# Reshaping a nanobody around a tryptophan on a phage chaperone

A tryptophan sits on one of the target's helices, its broad ring in contact with two of our nanobody's binding loops. The target is a phage tail assembly chaperone protein (E, or 41 or 14) from Tepidimonas, possibly just one domain of it. Every structure and outcome here is a computational prediction, and nothing has been measured.

Target sequence: MDQQPATMAPQTVRVQLSSPIEINGAKVGYITMREPVWDDIIAARRNRTADEAERDVLLFASLTETPPEVIRRLPLRDVKRLQKAFDELSGEDFLP

Starting nanobody (VHH): QVQLQESGGGLVQAGGSLRLSCAASGTIRILSIMGWYRQAPGKERELVAGIISDVYKEYADSVKGRFTISRDNAKNTVYLQMNSLKPEDTAVYYCAVRPVLALSSRGGSDYWGQGTQVTVSS

This is the structural model for those sequences.
């Protein structure tokens, strides 16, 4: 049930990596982030022993279907690319 | 630019109650966690309770069942109801509005109040 074009955010963003990484034995040059929903935010925060950085890792891992250990090992420049994709997919909204 | 003003702190006997309020002025992003942190002397600042929009609340284990966070969206105000207070709850309590992504905090997107003292006597 996809909506009309002018009011829709993209459903996914392809995040080009600065260098290829290995996921489950395969080398990949990009990872794809899906549009976040509230359940993604909530699930990342349920781990009450994770610090804030680990919560970001868990959120990115879920949104990209990538193991958390792979996210942890990304160069910081690629983590910033994930942050940028997250911001683009979530849009910028403000409370009334 | 968000400004936060805490109120409701004070001195109370063990077993008593206090209600903290945090009024926010300015524009708050919907993907922010609003909440309360506390810092006792010699300890690191720790999360007490946080709320994201109307969809998620979280509490430190030490306050679960005794403290309740709530939010009045019309007033841009977050409340912390603190019941069954213990001397261990003594701390400066800070209101904060922080992005859900910790990486965004490094861009200067964190907003903190000045803090309000809560002192619980035996």
């Amino acid at each position: 049930m996809d909506q009309q074009p002018a009011t829709m955010a993209p459903q996914t963003v392809r995040v080009q990596l600065s260098s290829p990484i290995e996921i489950n034995g395969a080398k990949v040059g990009y990872i794809t982030m899906r549009e976040p929903v509230w359940d993604d935010i909530i699930a990342a925060r349920r781990n009450r022993t994770a610090d804030e950085a680990e919560r970001d890792v868990l959120l990115f891992a879920s949104l990209t279907e990538t193991p958390p250990e792979v996210i942890r090992r990304l160069p910081l420049r690629d983590v910033k690319r994930l942050q940028k994709a997250f911001d683009e997919l979530s849009g910028e909204d403000f409370l009334p | 630019q968000v400004q936060l003003q805490e109120s409701g702190g004070g001195l109370v006997q063990a077993g008593g109650s206090l209600r903290l309020s945090c009024a926010a002025s300015g524009t708050i992003r919907i993907l922010s966690i609003m909440g309360w942190y506390r810092q006792a002397p010699g300890k690191e600042r720790e999360l007490v309770a946080g709320i994201i929009s109307d969809v998620y609340k979280e509490y430190a284990d030490s306050v679960k069942g005794r403290f309740t966070i709530s939010r009045d969206n019309a007033k841009n105000t977050v409340y912390l109801q603190m019941n069954s207070l213990k001397p261990e709850d003594t701390a400066v309590y800070y209101c904060a509005v922080r992005p859900v992504l910790a990486l965004s905090s490094r861009g200067g997107s964190d907003y903190w109040g000045q803090g309000t003292q809560v002192t619980v006597s035996s």

Numbering runs sequentially along each chain, without an antibody scheme. The tryptophan is the target's Trp38, and it lies against the binder's CDR1 and CDR2. CDR1 also follows a target loop around Phe94 and Leu95, while CDR3 meets helices carrying Asp56, Phe60 and Phe86. Each design is made from, and compared with, the best one so far, which we call the working design.

## R29W and R98E

The binder's Arg29, in CDR1, rests on the target's Phe94. Arg98, in CDR3, forms a salt bridge with the target's Glu52. What do a tryptophan at 29 and a glutamate at 98 do to affinity?

Result: They reduce predicted affinity, so neither is kept. Trp29 still lies on Phe94, but Glu98 puts a negative charge beside Glu52, and contacts farther along CDR3 rearrange. Repulsion is a plausible cause, though the two changes cannot be separated.

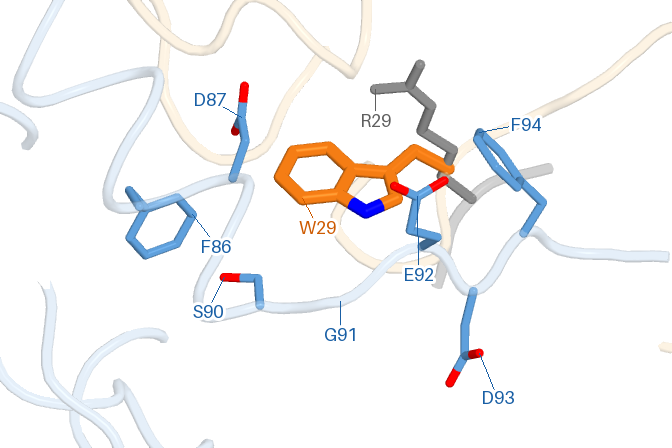
R29W near the target's Glu92, Asp93 and Phe94, with the old side chain gray, the new one orange and target residues blue. In every panel, a dashed line is a polar contact in that particular model; the description keeps to bonds found in a majority of the models.

## R29A and I33F

This design trims Arg29, the partner of Phe94, to alanine. It also enlarges CDR1's Ile33, which touches the target's Arg45, to phenylalanine. Should we prioritize this pair?

Result: No, predicted binding falls, and we leave it behind. Both new residues keep their partners, while the binder's Leu103 trades the target's Gln83 for Ala53. Alanine may cover too little of Phe94, or the new ring may be an awkward fit, but the contacts do not settle it.

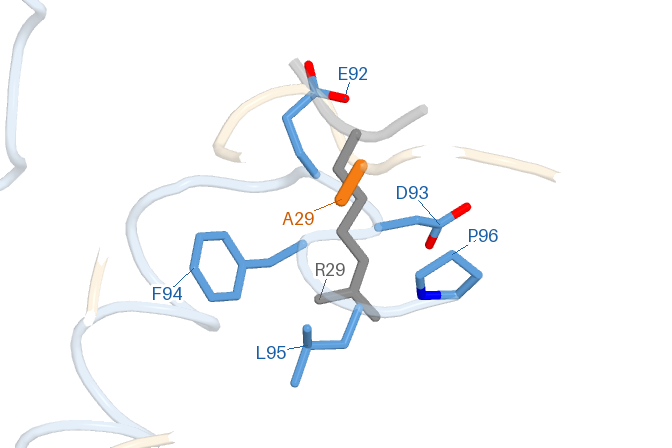
R29A beside the target loop from Glu92 to Pro96.

## R98Y and A102L

Arg98 pairs with Glu52. Its CDR3 neighbour Ala102 touches that same glutamate and hydrogen-bonds through its backbone to the target's Asp56. How does binding fare with tyrosine at 98 and leucine at 102?

Result: Modelled binding is impaired, and the working design stands. Leu102 adds contact with the target's Ala53, but Tyr98 only grazes Arg45 and Glu52. The salt bridge is gone, and the binder's Leu103 and Ser104 let go of Gln83. Those losses may outweigh the extra packing.

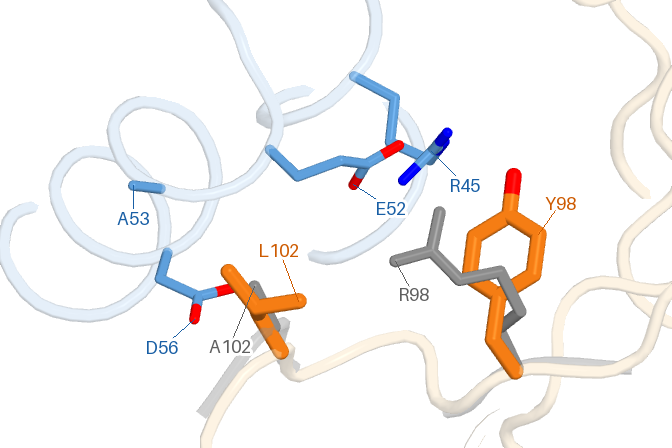
A102L and R98Y with the target's Arg45, Glu52, Ala53 and Asp56.

## Y56R

Tyr56, in CDR2, lies against the target's Ile42 and Arg45 and hydrogen-bonds to the backbone of Arg45. What does arginine here do to affinity?

Result: It sharply reduces predicted affinity, so tyrosine stays. The complex can no longer be placed reliably. The change probably does double harm, removing a flat packing surface and bringing a positive charge toward the target's Arg45 and Arg46.

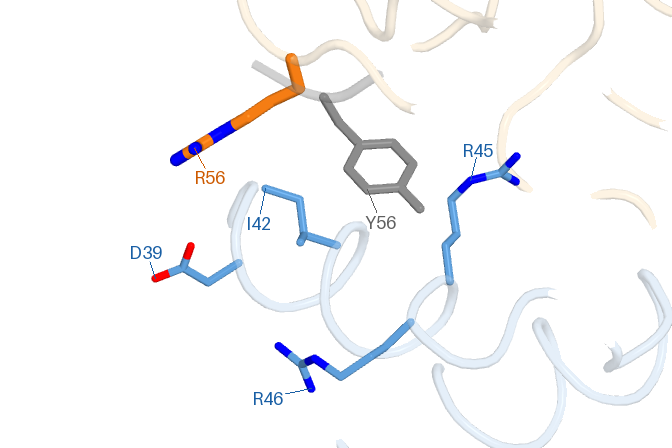
Y56R near the target's Ile42, Arg45 and Arg46.

## V55N

Next door in CDR2, Val55 nestles against the target's Trp38 and Ile42. Is an asparagine here worth prioritizing?

Result: No, expected binding falls steeply, and the change is dropped. No convincing bound arrangement emerges. Asparagine is close to valine in size, but its polar amide needs hydrogen-bond partners, which this oily patch is probably unable to supply.

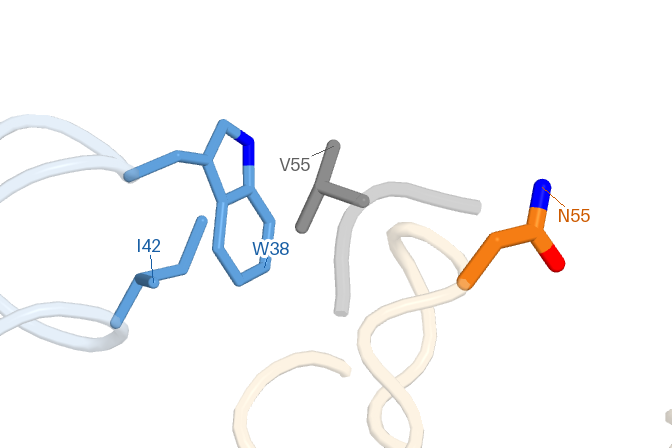
V55N beside the target's Trp38 and Ile42.

## V100R and L101I

In CDR3, Val100 touches the target's Ile41, and Leu101 sits among its Asp56, Phe60, Gln83 and Phe86. How should we describe binding with arginine at 100 and isoleucine at 101?

Result: It is impaired in the prediction, so both changes are discarded. The nanobody shifts on the target. Arg100 reaches Asp87 for a salt bridge and leans on Phe94, while Ile101 leaves leucine's pocket for Ile41. The new charge pairing apparently fails to make up for the displaced hydrophobic packing.

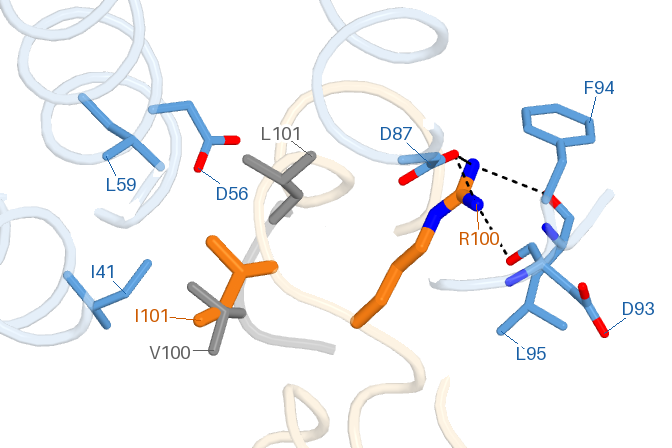
L101I and V100R with target residues including Ile41, Asp87 and Phe94.

## V100K

Now Val100, the contact for Ile41, is changed by itself. What does lysine do to affinity?

Result: It greatly reduces computed affinity, and valine remains. The model finds no dependable way to dock this design. A long, charged side chain seems a poor match for the nonpolar surface at Ile41, which fits with the earlier arginine ending up elsewhere.

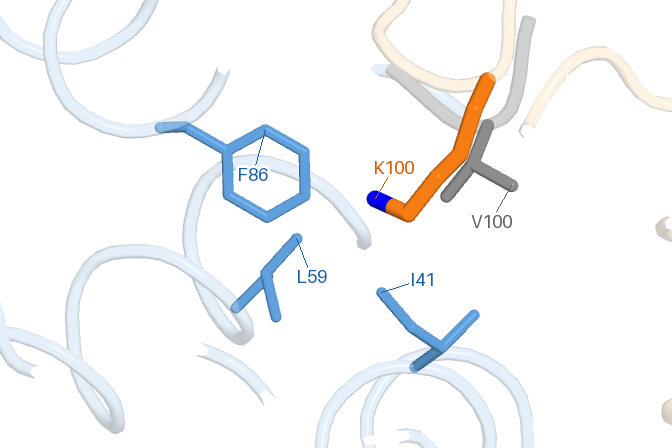
V100K near the target's Ile41, Leu59 and Phe86.

## L101E and S104N

Leu101 occupies the pocket lined by Phe60 and Phe86, and Ser104, also in CDR3, hydrogen-bonds to the target's Gln83. Should glutamate at 101 with asparagine at 104 be a priority?

Result: No, predicted binding drops a long way, and neither is adopted. The binding mode becomes uncertain. Burying a carboxylate among aromatic rings and near the acidic Asp56 is the likelier problem, although the asparagine may contribute.

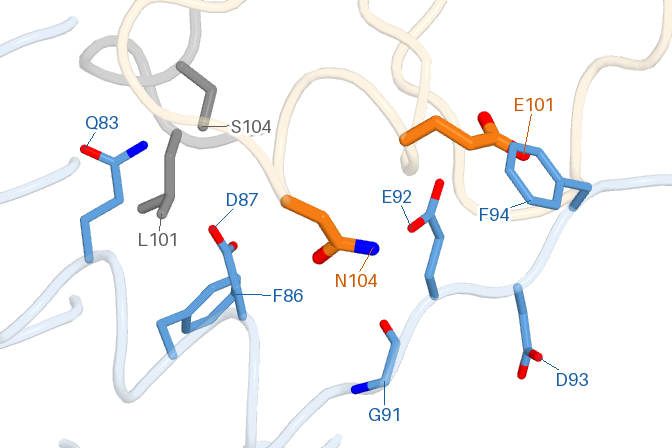
L101E and S104N laid onto the earlier design's pose, near the target's Gln83, Phe86 and Asp87.

## A102Y

Ala102 touches Glu52 with its small side chain and bonds to Asp56 through its backbone. What is the binding outcome with tyrosine?

Result: Predicted binding improves, and A102Y enters the working design. Tyr102 keeps both contacts and extends onto the target's Ala53, probably covering more of the helix. Leucine reached Ala53 too, but it came with R98Y, which may have masked any benefit.

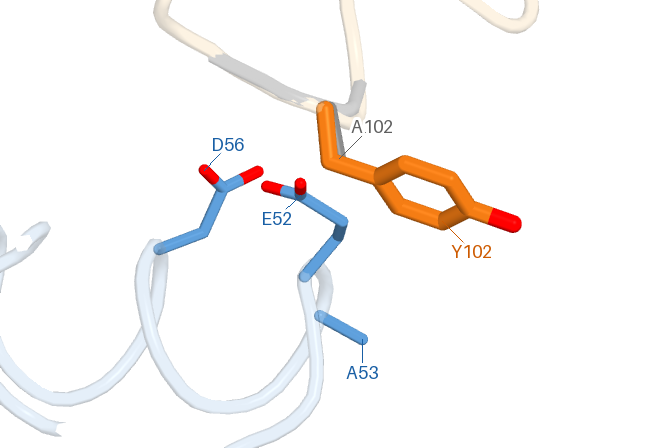
A102Y against the target's Glu52, Ala53 and Asp56.

## E58D

Glu58, in CDR2, forms a salt bridge with the target's Arg45. Aspartate has the same charge and is one carbon shorter. What does the swap do to affinity?

Result: It reduces modelled affinity severely, so glutamate is retained. Asp58 pairs with the target's Arg48 instead. The binder's Ile33 and Ile52 lose their contact with Arg45, and Leu103 loses Phe60. Glutamate's reach seems to hold Arg45 where other binder residues can pack around it.

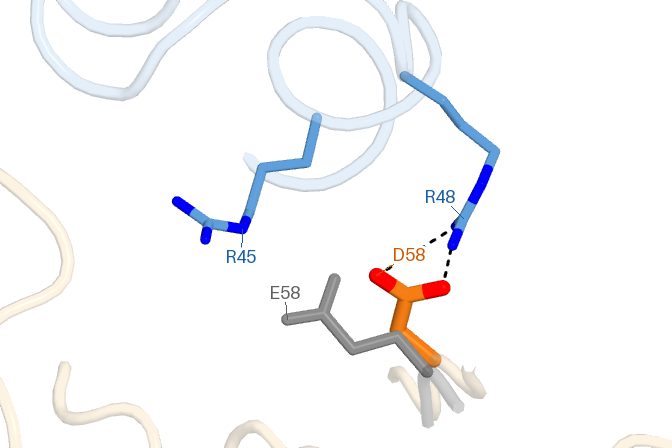
E58D with the target's Arg45 and Arg48.

## L103M

CDR3's Leu103 rests on the target's Phe60, and its backbone bonds to Asp56. Should we favor methionine here?

Result: There is no particular reason to, as expected binding is about the same. Leucine stays. Met103 keeps the backbone bond and touches Val79 in place of Phe60, while the binder's Arg29 picks up a salt bridge with Glu92. One hydrophobic contact appears to substitute for another.

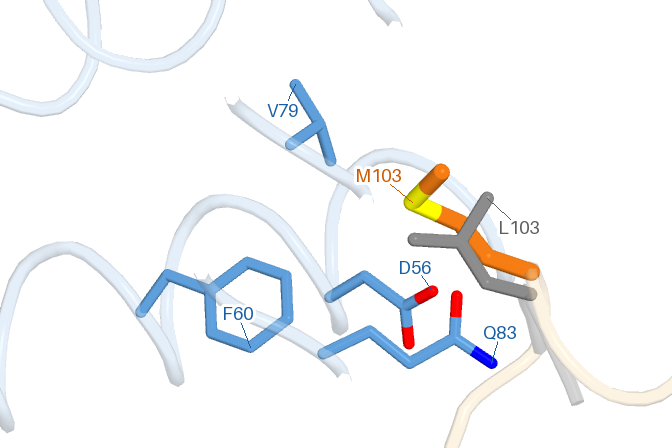
L103M among the target's Asp56, Phe60, Val79 and Gln83.

## Y102G

Tyr102 covers Glu52 and Ala53 and bonds to Asp56 through its backbone. How does binding fare when glycine removes the side chain?

Result: Computed binding is badly impaired, and tyrosine keeps its place. The backbone bond survives and Arg98 regains its bridge to Glu52, but the packing at 102 vanishes, along with binder contacts to Arg46, Phe60 and Gln83. Glycine probably both uncovers the helix and loosens the loop.

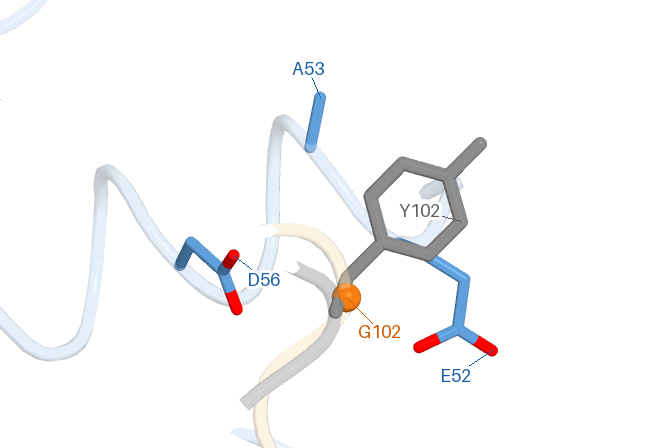
Y102G beside the target's Glu52, Ala53 and Asp56.

## M34R and S104P

Met34, in CDR1, only brushes the target's Leu95, while Ser104 hydrogen-bonds to Gln83. What do arginine at 34 and proline at 104 do to affinity?

Result: They lower predicted affinity and are not carried forward. Arg34 finds no stable partner, and Pro104 hardly meets Gln83. The binder's Arg29 moves from Phe94 to Glu92, Arg71 loses Leu95, and Leu103 loses Phe60. Either change could be unsettling its loop, since position 34 usually faces a nanobody's core and proline restricts the backbone.

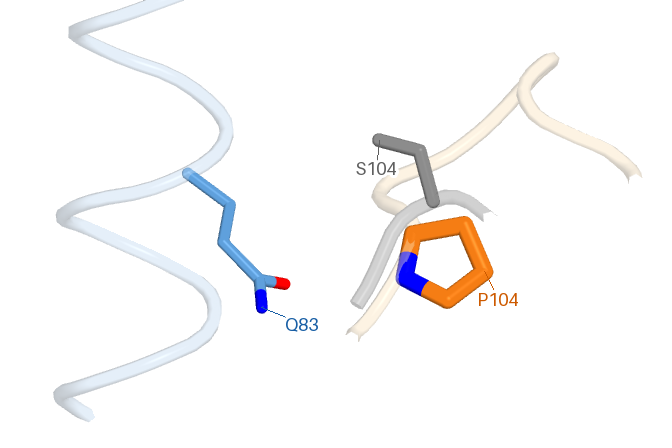
S104P next to the target's Gln83.

## R29K and S53A

Arg29 lies on Phe94, and CDR2's Ser53 touches Trp38. Should we prioritize lysine at 29 with alanine at 53?

Result: Yes, predicted binding rises, and both join the working design. Lys29 keeps Phe94 while also packing against the target's Glu92 and forming a salt bridge with it. Ala53 of the binder still meets Trp38, now with a nonpolar methyl group. Each suits its surroundings, so either or both could be responsible.

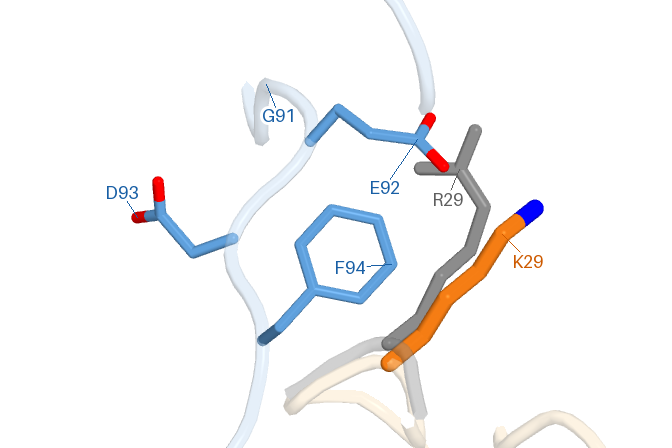
R29K beside the target's Glu92, Asp93 and Phe94.

## M34L

Met34 makes only glancing contact with Leu95. How does the design bind with leucine in its place?

Result: Modelled binding improves, so M34L is kept. Leu34 settles against the target's Leu95. Its branched, less flexible side chain probably offers a snugger nonpolar surface than methionine, where arginine made no lasting contact.

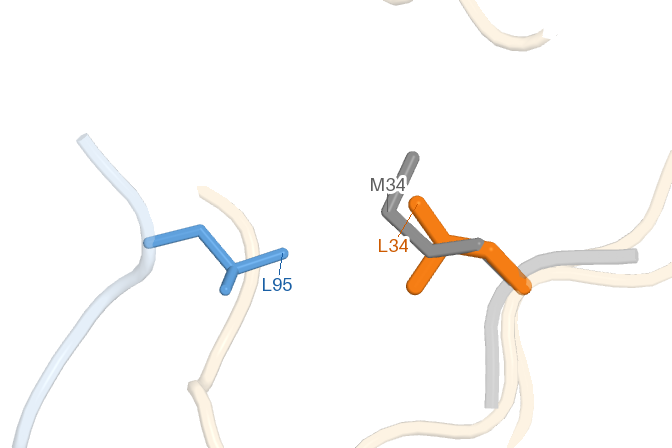
M34L with the target's Leu95.

## I33V

Ile33 rests against Arg45. What does shortening it to valine do to affinity?

Result: It leaves predicted affinity roughly alone, and we keep isoleucine. Val33 scarcely reaches Arg45. Meanwhile the binder's Arg98 bridges to Glu52, and its Lys64 is no longer close to the like-charged Arg48. The lost contact may be minor, or these shifts may offset it.

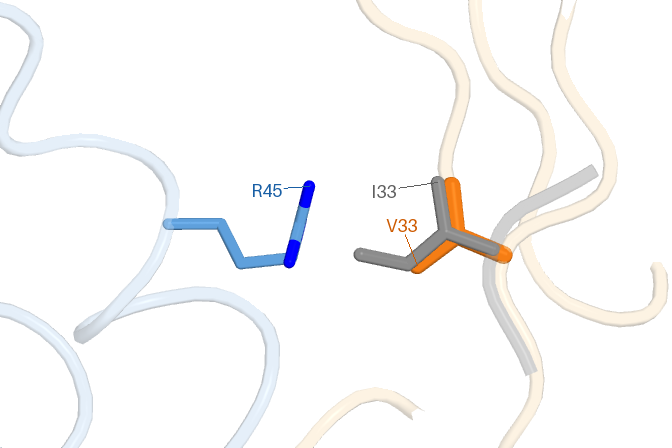
I33V next to the target's Arg45.

## V55I and Y59N

Val55 sits on Trp38 and Ile42, while Tyr59, also in CDR2, just skims the target's Arg48. Do isoleucine at 55 and asparagine at 59 deserve priority?

Result: Not especially, because expected binding is essentially unchanged. The working design stays as it is. Ile55 keeps both of valine's partners, and Asn59 remains at the fringe. Set beside V55N, this suggests that nonpolar character matters more at 55 than exact size.

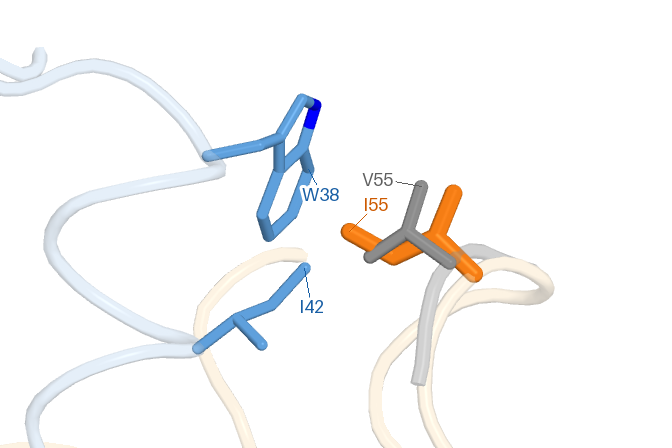
V55I against the target's Trp38 and Ile42.

## S104K and R106G

Ser104 hydrogen-bonds to Gln83, and Arg106, farther along CDR3, has no consistent contact with the target. What is the binding outcome with lysine at 104 and glycine at 106?

Result: Computed binding improves, and both changes are adopted. Lys104 lies along Gln83 and reaches the target's Asp87 for a salt bridge, while Gly106 stays out of the interface. The new bridge is an appealing explanation, but glycine could also help the loop adjust.

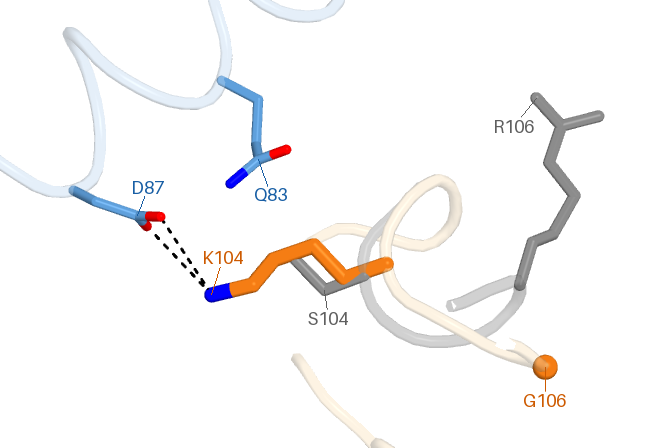
S104K and R106G with the target's Gln83 and Asp87.

## The finished design

The best design overall carries R29K, M34L, S53A, A102Y, S104K and R106G. It is predicted to bind far better than the starting nanobody, and its interface is modelled with confidence.

Final sequence: QVQLQESGGGLVQAGGSLRLSCAASGTIKILSILGWYRQAPGKERELVAGIIADVYKEYADSVKGRFTISRDNAKNTVYLQMNSLKPEDTAVYYCAVRPVLYLKSGGGSDYWGQGTQVTVSS

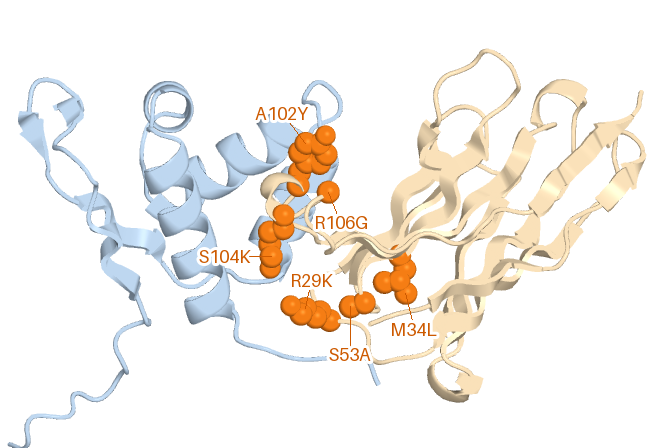
The whole final complex, with the target pale blue, the binder pale orange and side chains that differ from the start as orange spheres.

## What this target wants

The predictions favor a nonpolar centre. The binder's Ile30, Leu31, Ile52, Ala53 and Val55 gather around the target's Trp38, with Tyr56 covering Ile42 and Arg45. In CDR3, they favor valine at 100 against Ile41, leucine at 101 between Phe60 and Phe86, and tyrosine at 102 over Glu52 and Ala53. Leucine or methionine serves at 103, and leucine at 34 suits the target's Leu95. Backbone hydrogen bonds tie CDR1 to Asp93 and Leu95, and CDR3 to Asp56.

Around that centre, the models favor charges with the reach to meet their partners. Glutamate at 58 holds Arg45. Lysines at 29 and 104 pair with Glu92 and Asp87, though each arrived with a second change.

The predictions argue against polar or charged side chains at 55 and 100, arginine at 56, aspartate at 58 and glycine at 102. With less certainty, because they were tried only in pairs, they also discourage acidic residues at 98 and 101, arginine at 34 and proline at 104.